Designing a nanobody against Protein YhfA

The target is Protein YhfA from Chloroflexota, and the sequence used here may be just one domain of it. The binder is a nanobody of 113 residues.

Target sequence: MSEHIKSAHLVWEGKGLAFRAIGGSGYQIRFDNPPGPGSASPMELVAFASAGCTASDVISILQKKQQQVVEFEVNVLGIRAAEHPQVFTEIDLEFVFTGHQIDPKAVERSIELSLTKYCSVNLMLEKAVKIKHRYRIIEVEAV

Starting nanobody: DVQLVESGGGLVQPGGSLRLSCAASESFFSALSWAWYRQGPGEQRELVAVITAAGTTRYADSVKGRFTISRDNAKNMVYLLMSNLRPEDTAVYYCNRVNREPWGQGTQVTVSS

Structure prediction before any mutation:
């Protein structure tokens, strides 16, 4: 039963729009509107979830393919509708790999597998949000 | 925005040693690879050494065995220990991430007798 359930507990701070939250894993976060250095907005958390889910799949697959990735980052941009409730209409993911002789086909396959099969977050989101992606490979030239 | 401050350069005789330092104002410092580059008079900037987040190092053939790159993740510092310096090592030395902008001011190393 619990293996198929994610949980969270939120408590209003009694003032403004700020909440303290704890997830079922024990991870704690504060969110607010507007967000700040110690708090996130709910829409930021959606962007984090989209990028983090796929990034985890991608790096795992590339490690299994024995790709020499020395640095990996993901830039995410969520485009909101102009009208309320200003939902994300598009999420743009940029995957940036730095390493030695990284195979572009391995990168392309890892992203495809995540976005079509493994990433539960983006498979949920894609029903309402256009998910776009691109990647860059930066070669570490030993000389 | 990342700020890069190189220091430790100077005038040294051939065969001498210098230790360069780089302070990087980067919140993800420990997860990133860091590199030293150099640019001699009228030359293009060239990669000298790289150290990965895992601590693996790589060097240009022209400096192998003479230069050592290292990092201190607690202080967000990158170092280049240069030994047995030669006149051809004369250059402005820069630290950065691999193939990234912007660049710092650099630190001048001059090797002359």

The site on the target comprises the strand residues Val70, Glu71, Glu73, Val96, Thr98, Ile138 and Glu139, and the loop residues Gln68, His100, Val140, Glu141 and Val143. Numbering runs sequentially along each chain and follows no antibody scheme. All structures and binding effects here are computed, and only experiments could confirm them. Each trial mutates the incumbent, the best nanobody so far.

1. What happens when Tyr59Gln replaces a CDR2 ring that only grazes the target's Val143? The mutation is predicted to be harmful, and the variant cannot be placed reliably on the target. So faint a contact does not explain the loss; the tyrosine may instead support the nanobody's own structure.

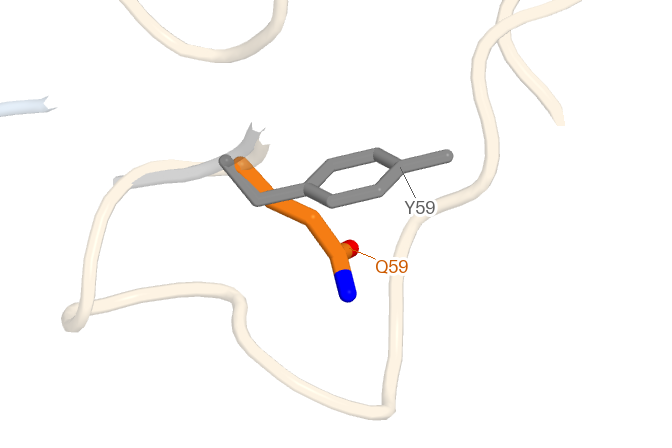
Tyr59Gln laid onto the earlier design's pose, with no target residue close enough to draw; close-ups show the old side chain in gray, the new in orange and target residues in blue. Here and below, any dashes link polar atoms that lie close in one sampled model; the text follows the consensus of the predictions, so the two can differ.

2. How does the nanobody fare with Leu32Phe in CDR1 and Arg100His in CDR3? Leu32 rests against the target's Glu71, while Arg100 forms salt bridges with Glu71 and Glu73. Computed binding goes down, and no dependable pose emerges. Histidine is shorter than arginine and mostly uncharged, so it may give up those bridges, but the bulkier phenylalanine could also be responsible.

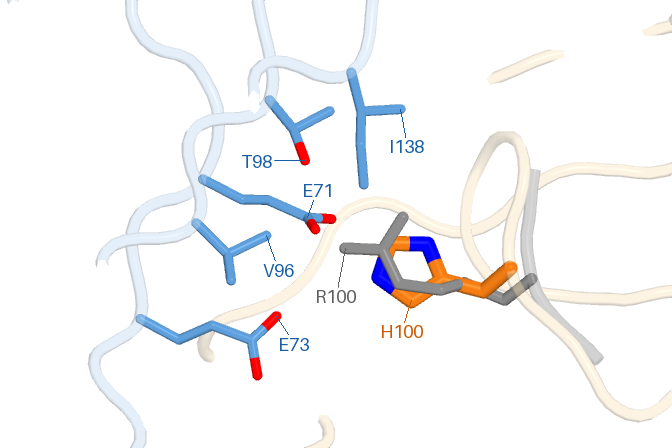
Arg100His with the target's Glu71, Glu73, Val96, Thr98 and Ile138.

3. What about Ser33Asn together with Arg58Ser? Ser33, in CDR1, makes a backbone hydrogen bond to the target's Glu71, and Arg58, in CDR2, lies against the target's His100. The pair is expected to reduce affinity sharply, leaving the binding mode uncertain. Asparagine might crowd the backbone contact, or serine might be too short to reach the target; this trial cannot separate the two.

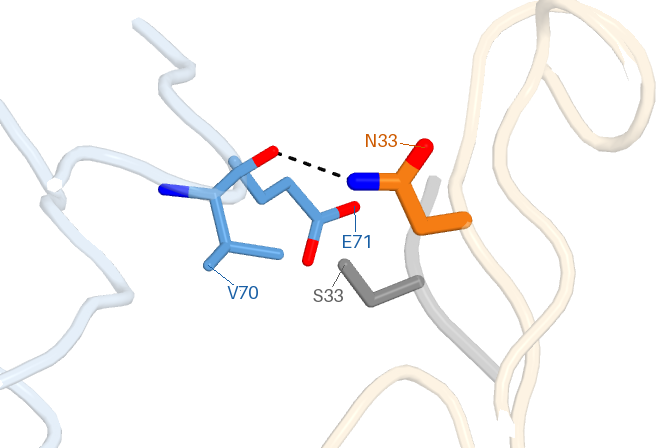
Ser33Asn near the target's Val70 and Glu71.

4. Suppose Ser33Ala is combined with Arg100Ser? Both old residues engage the target's Glu71, Ser33 through a backbone hydrogen bond and Arg100 through a salt bridge, with another to Glu73. The result is a large predicted loss, with no trustworthy placement. Removing a positive charge beside two glutamates is a plausible cause, though either mutation could contribute.

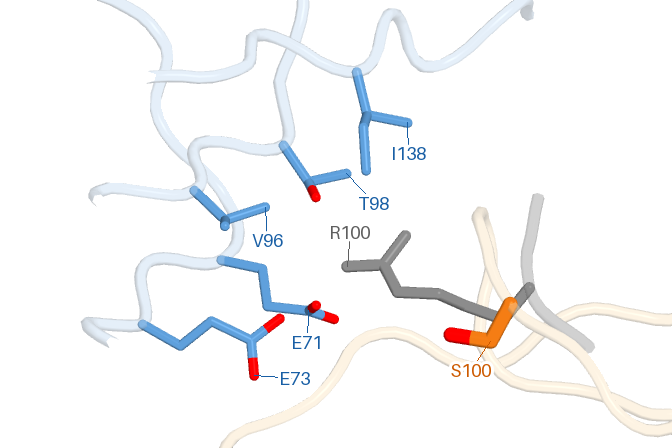
Arg100Ser laid onto the earlier design's pose, with the target's Glu71, Glu73, Val96, Thr98 and Ile138.

5. And if Ser33Ala is paired with Arg58His, changing the residues that meet the target's Glu71 and His100? This combination is predicted to be helpful, and it becomes the incumbent. Ala33 keeps the backbone hydrogen bond, which evidently needs no serine hydroxyl, while His58 only brushes the target's His100 and Val143. The contacts do not explain the gain, and neither mutation can claim it alone.

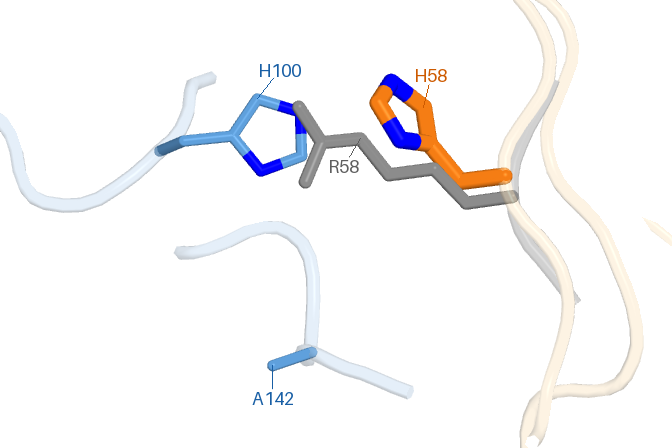
Arg58His beside the target's His100 and Ala142.

6. What does Arg100Ser do by itself, now that the incumbent carries Ala33 and His58? The arginine still bridges the target's Glu71 and Glu73. The mutation is expected to hurt badly, and the model no longer settles on a pose. With the change isolated, we can infer that this acidic patch needs the reach and charge of arginine, which also fits trials 2 and 4.

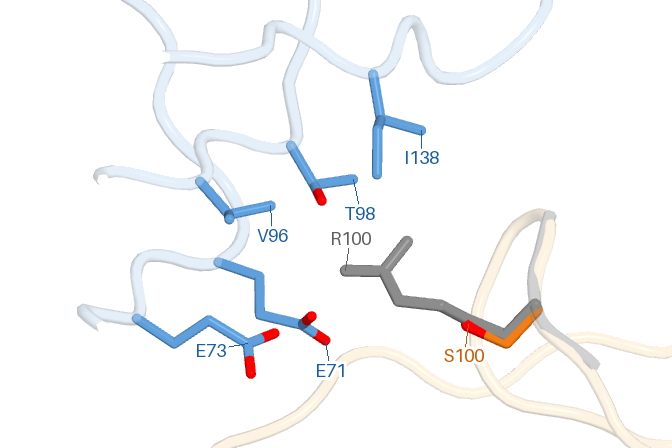
Arg100Ser laid onto the earlier design's pose, beside the target's Glu71, Glu73, Val96, Thr98 and Ile138.

7. How does Tyr59Leu compare, at the position that skims the target's Val143? It is predicted to be harmless, with no clear gain, so the incumbent keeps its tyrosine. Leucine makes the same faint contact. Since glutamine fared worse here, a hydrophobic side chain may matter more than the ring itself.

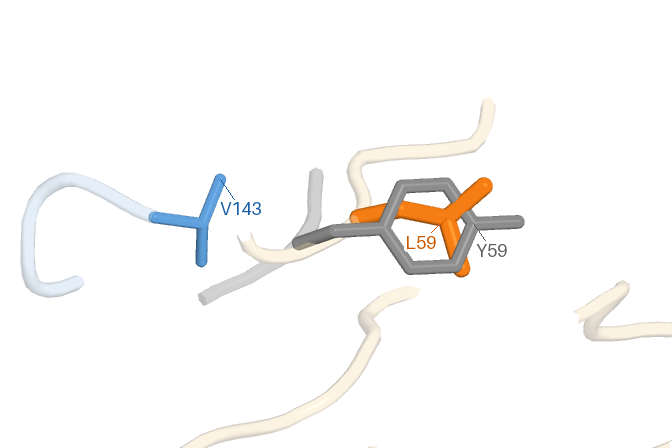
Tyr59Leu next to the target's Val143.

8. What follows from Val50Tyr, which enlarges a CDR2 residue that in the incumbent scarcely reaches the target's Val140? Computed binding goes up, and the mutation is carried forward. Tyr50 sits against both Val70 and Val140 of the target, although the nanobody's Thr52 loses its contact with Val70. The ring probably covers a hydrophobic surface that valine is too small to span.

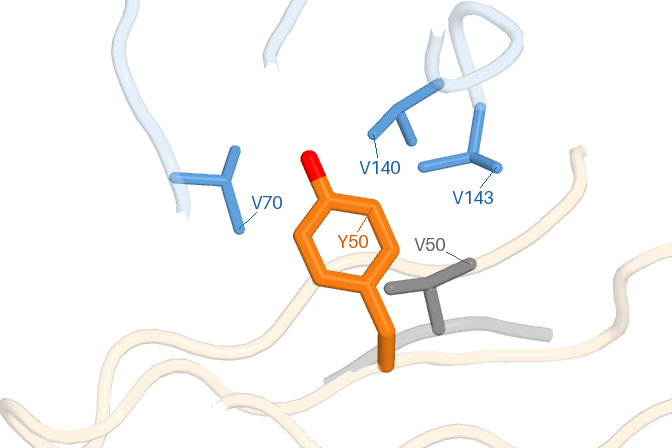
Val50Tyr with the target's Val70, Val140 and Val143.

9. What does Arg97Lys do, exchanging one positive CDR3 side chain for another? Arg97 forms salt bridges with the target's Glu71 and Glu73. The swap is expected to reduce affinity greatly. Lys97 holds no stable contact with the target, and the nanobody's Arg100 loses a hydrogen bond to the target's Thr98.

   New contacts elsewhere do not compensate: Tyr50 hydrogen-bonds to the target's Glu141 backbone, and Thr52 and Thr56 meet its Val70 and Val143. Charge alone seems insufficient, probably because arginine's broad guanidinium group can engage two carboxylates more readily than lysine's single amine.

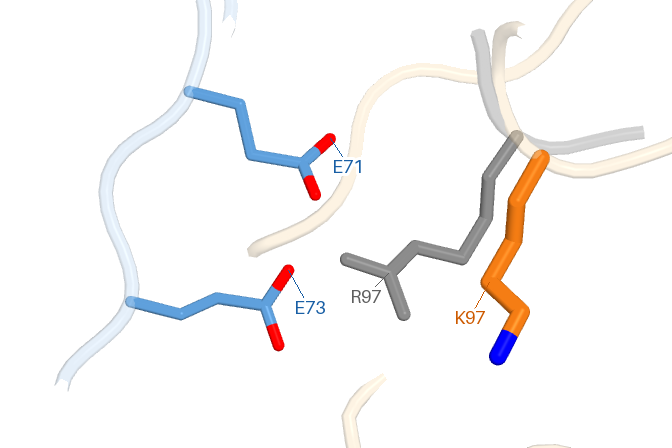
Arg97Lys facing the target's Glu71 and Glu73.

10. What comes of Asn99Val in CDR3? The asparagine leans on the target's Ile138 and hydrogen-bonds to the backbone of Glu139. The trial brings a predicted gain and a new incumbent. Val99 gives up that hydrogen bond but nestles against Ile138 and Val140, while the nanobody's Tyr50 loses contact with Val140 and its Val98 with Thr98. A nonpolar side chain between two hydrophobic neighbors apparently outweighs those losses.

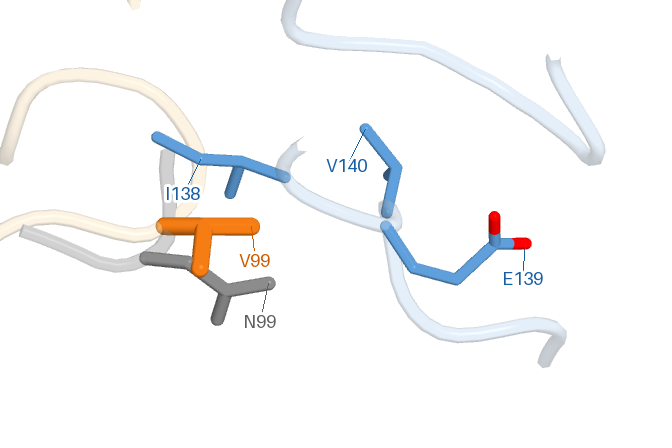
Asn99Val with the target's Ile138, Glu139 and Val140.

11. What if His58Arg and Val98Arg are made together? His58 is in marginal contact with the target's Val143, and Val98, in CDR3, presses against the target's Val140. Computed binding goes down steeply, and the variant has no well-defined position on the target. A long, charged residue may fit poorly against Val140, but this trial alone cannot assign the blame.

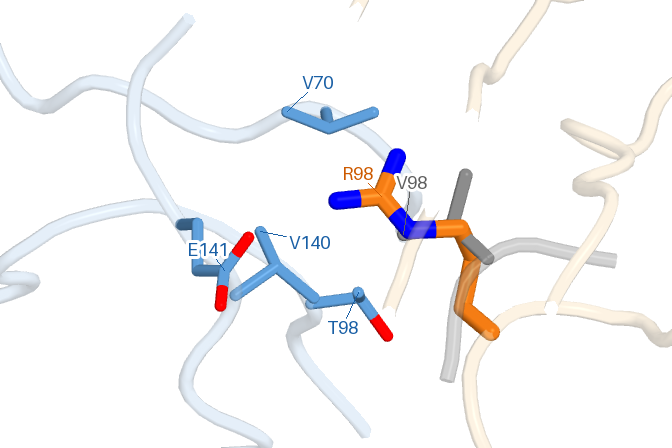
Val98Arg among the target's Val70, Thr98, Val140 and Glu141.

12. What, then, does His58Arg do alone, restoring the starting residue where histidine just brushes the target's Val143? It is expected to enhance affinity, and the variant becomes the incumbent. Arg58 makes fuller contact with Val143, probably thanks to its longer reach. This points to Val98Arg as the problem in trial 11. It also suggests that Ala33 supplied the gain in trial 5, although the surrounding residues have since changed.

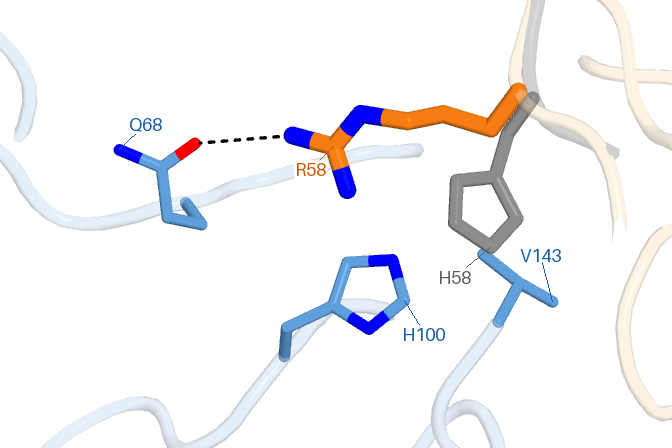
His58Arg with the target's Gln68, His100 and Val143.

13. How is Arg97His received, at a position that bridges the target's Glu71 and Glu73? It is predicted to be very harmful, and no credible pose remains. Histidine offers neither arginine's length nor its dependable charge. Taken with the lysine result, this suggests that the glutamate pair requires both the shape and the charge of arginine.

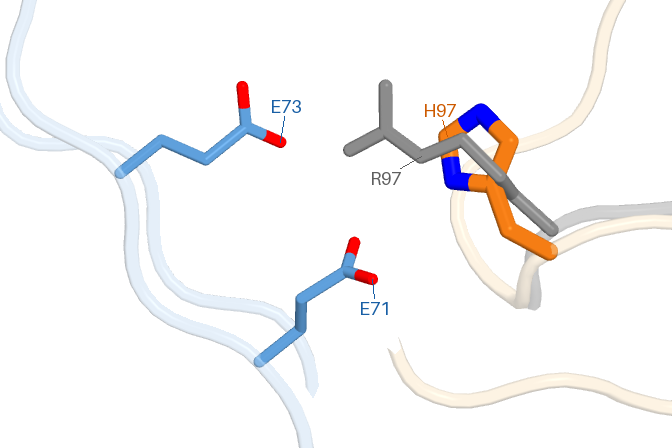
Arg97His opposite the target's Glu71 and Glu73.

14. What about Arg58Lys, where the arginine rests on the target's Val143? Computed binding is essentially unchanged, and the incumbent stays as it is. Lys58 touches Val143 more lightly. Unlike Arg97, Arg58 has no salt bridge to preserve, which may be why another long, positive side chain can stand in for it.

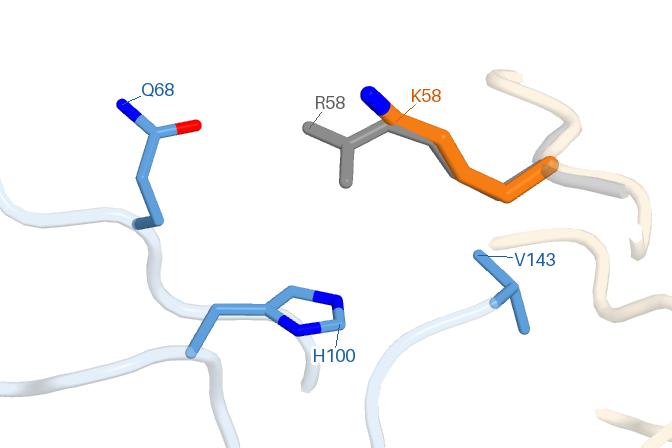
Arg58Lys with the target's Gln68, His100 and Val143.

15. What is the effect of Leu32Glu, at the CDR1 residue lying against the target's Glu71? The outcome is a large predicted loss. Glu32 retains only a glancing contact with Glu71. The likely reason is that it replaces a snug nonpolar contact with a negative charge, which the target's glutamate would repel.

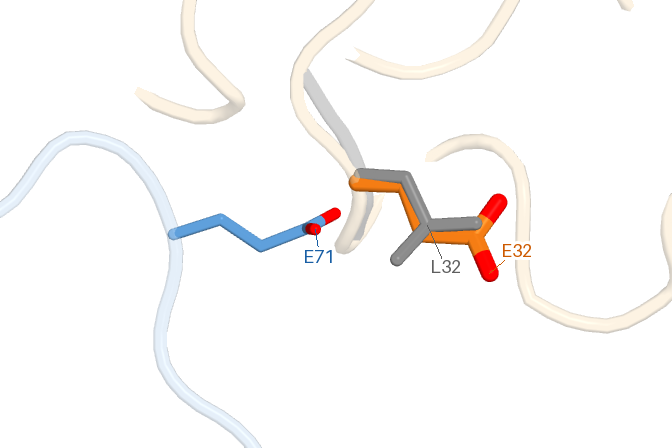
Leu32Glu beside the target's Glu71.

The best design overall is the incumbent from trial 12. It differs from the start by Ser33Ala, Val50Tyr and Asn99Val, with position 58 back to arginine. Its predicted binding is far better than the starting nanobody's, and its interface is modelled with confidence.

Final nanobody: DVQLVESGGGLVQPGGSLRLSCAASESFFSALAWAWYRQGPGEQRELVAYITAAGTTRYADSVKGRFTISRDNAKNMVYLLMSNLRPEDTAVYYCNRVVREPWGQGTQVTVSS

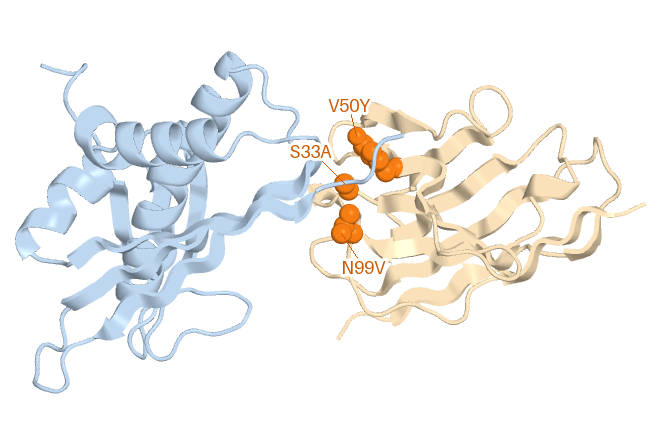
The whole final complex, with the target in pale blue, the binder in pale orange and side chains that differ from the start as orange spheres.

What does this target want from a binder? Above all, the predictions favor arginine at nanobody positions 97 and 100, both bridging the target's Glu71 and Glu73, with Arg100 also hydrogen-bonding to Thr98. Beside them, they favor nonpolar Leu32 against Glu71 and a small residue at 33, where alanine preserves the backbone hydrogen bond.

Around this charged core, the predictions favor hydrophobic contact. The nanobody's Val98 and Val99 cover the target's Val140, and Val99 also reaches Ile138. In the final model, Tyr50 lies against the target's Val70 and His100 and hydrogen-bonds to the latter, while framework Leu47 meets Glu141 and Val143. Position 58 does best with a long side chain, arginine or lysine, and position 59 accepts tyrosine or leucine.

The predictions argue against replacing either CDR3 arginine, even with lysine at 97, and against an acidic residue at 32 or glutamine at 59. Arginine at 98 is probably also best avoided, though it is never tried alone.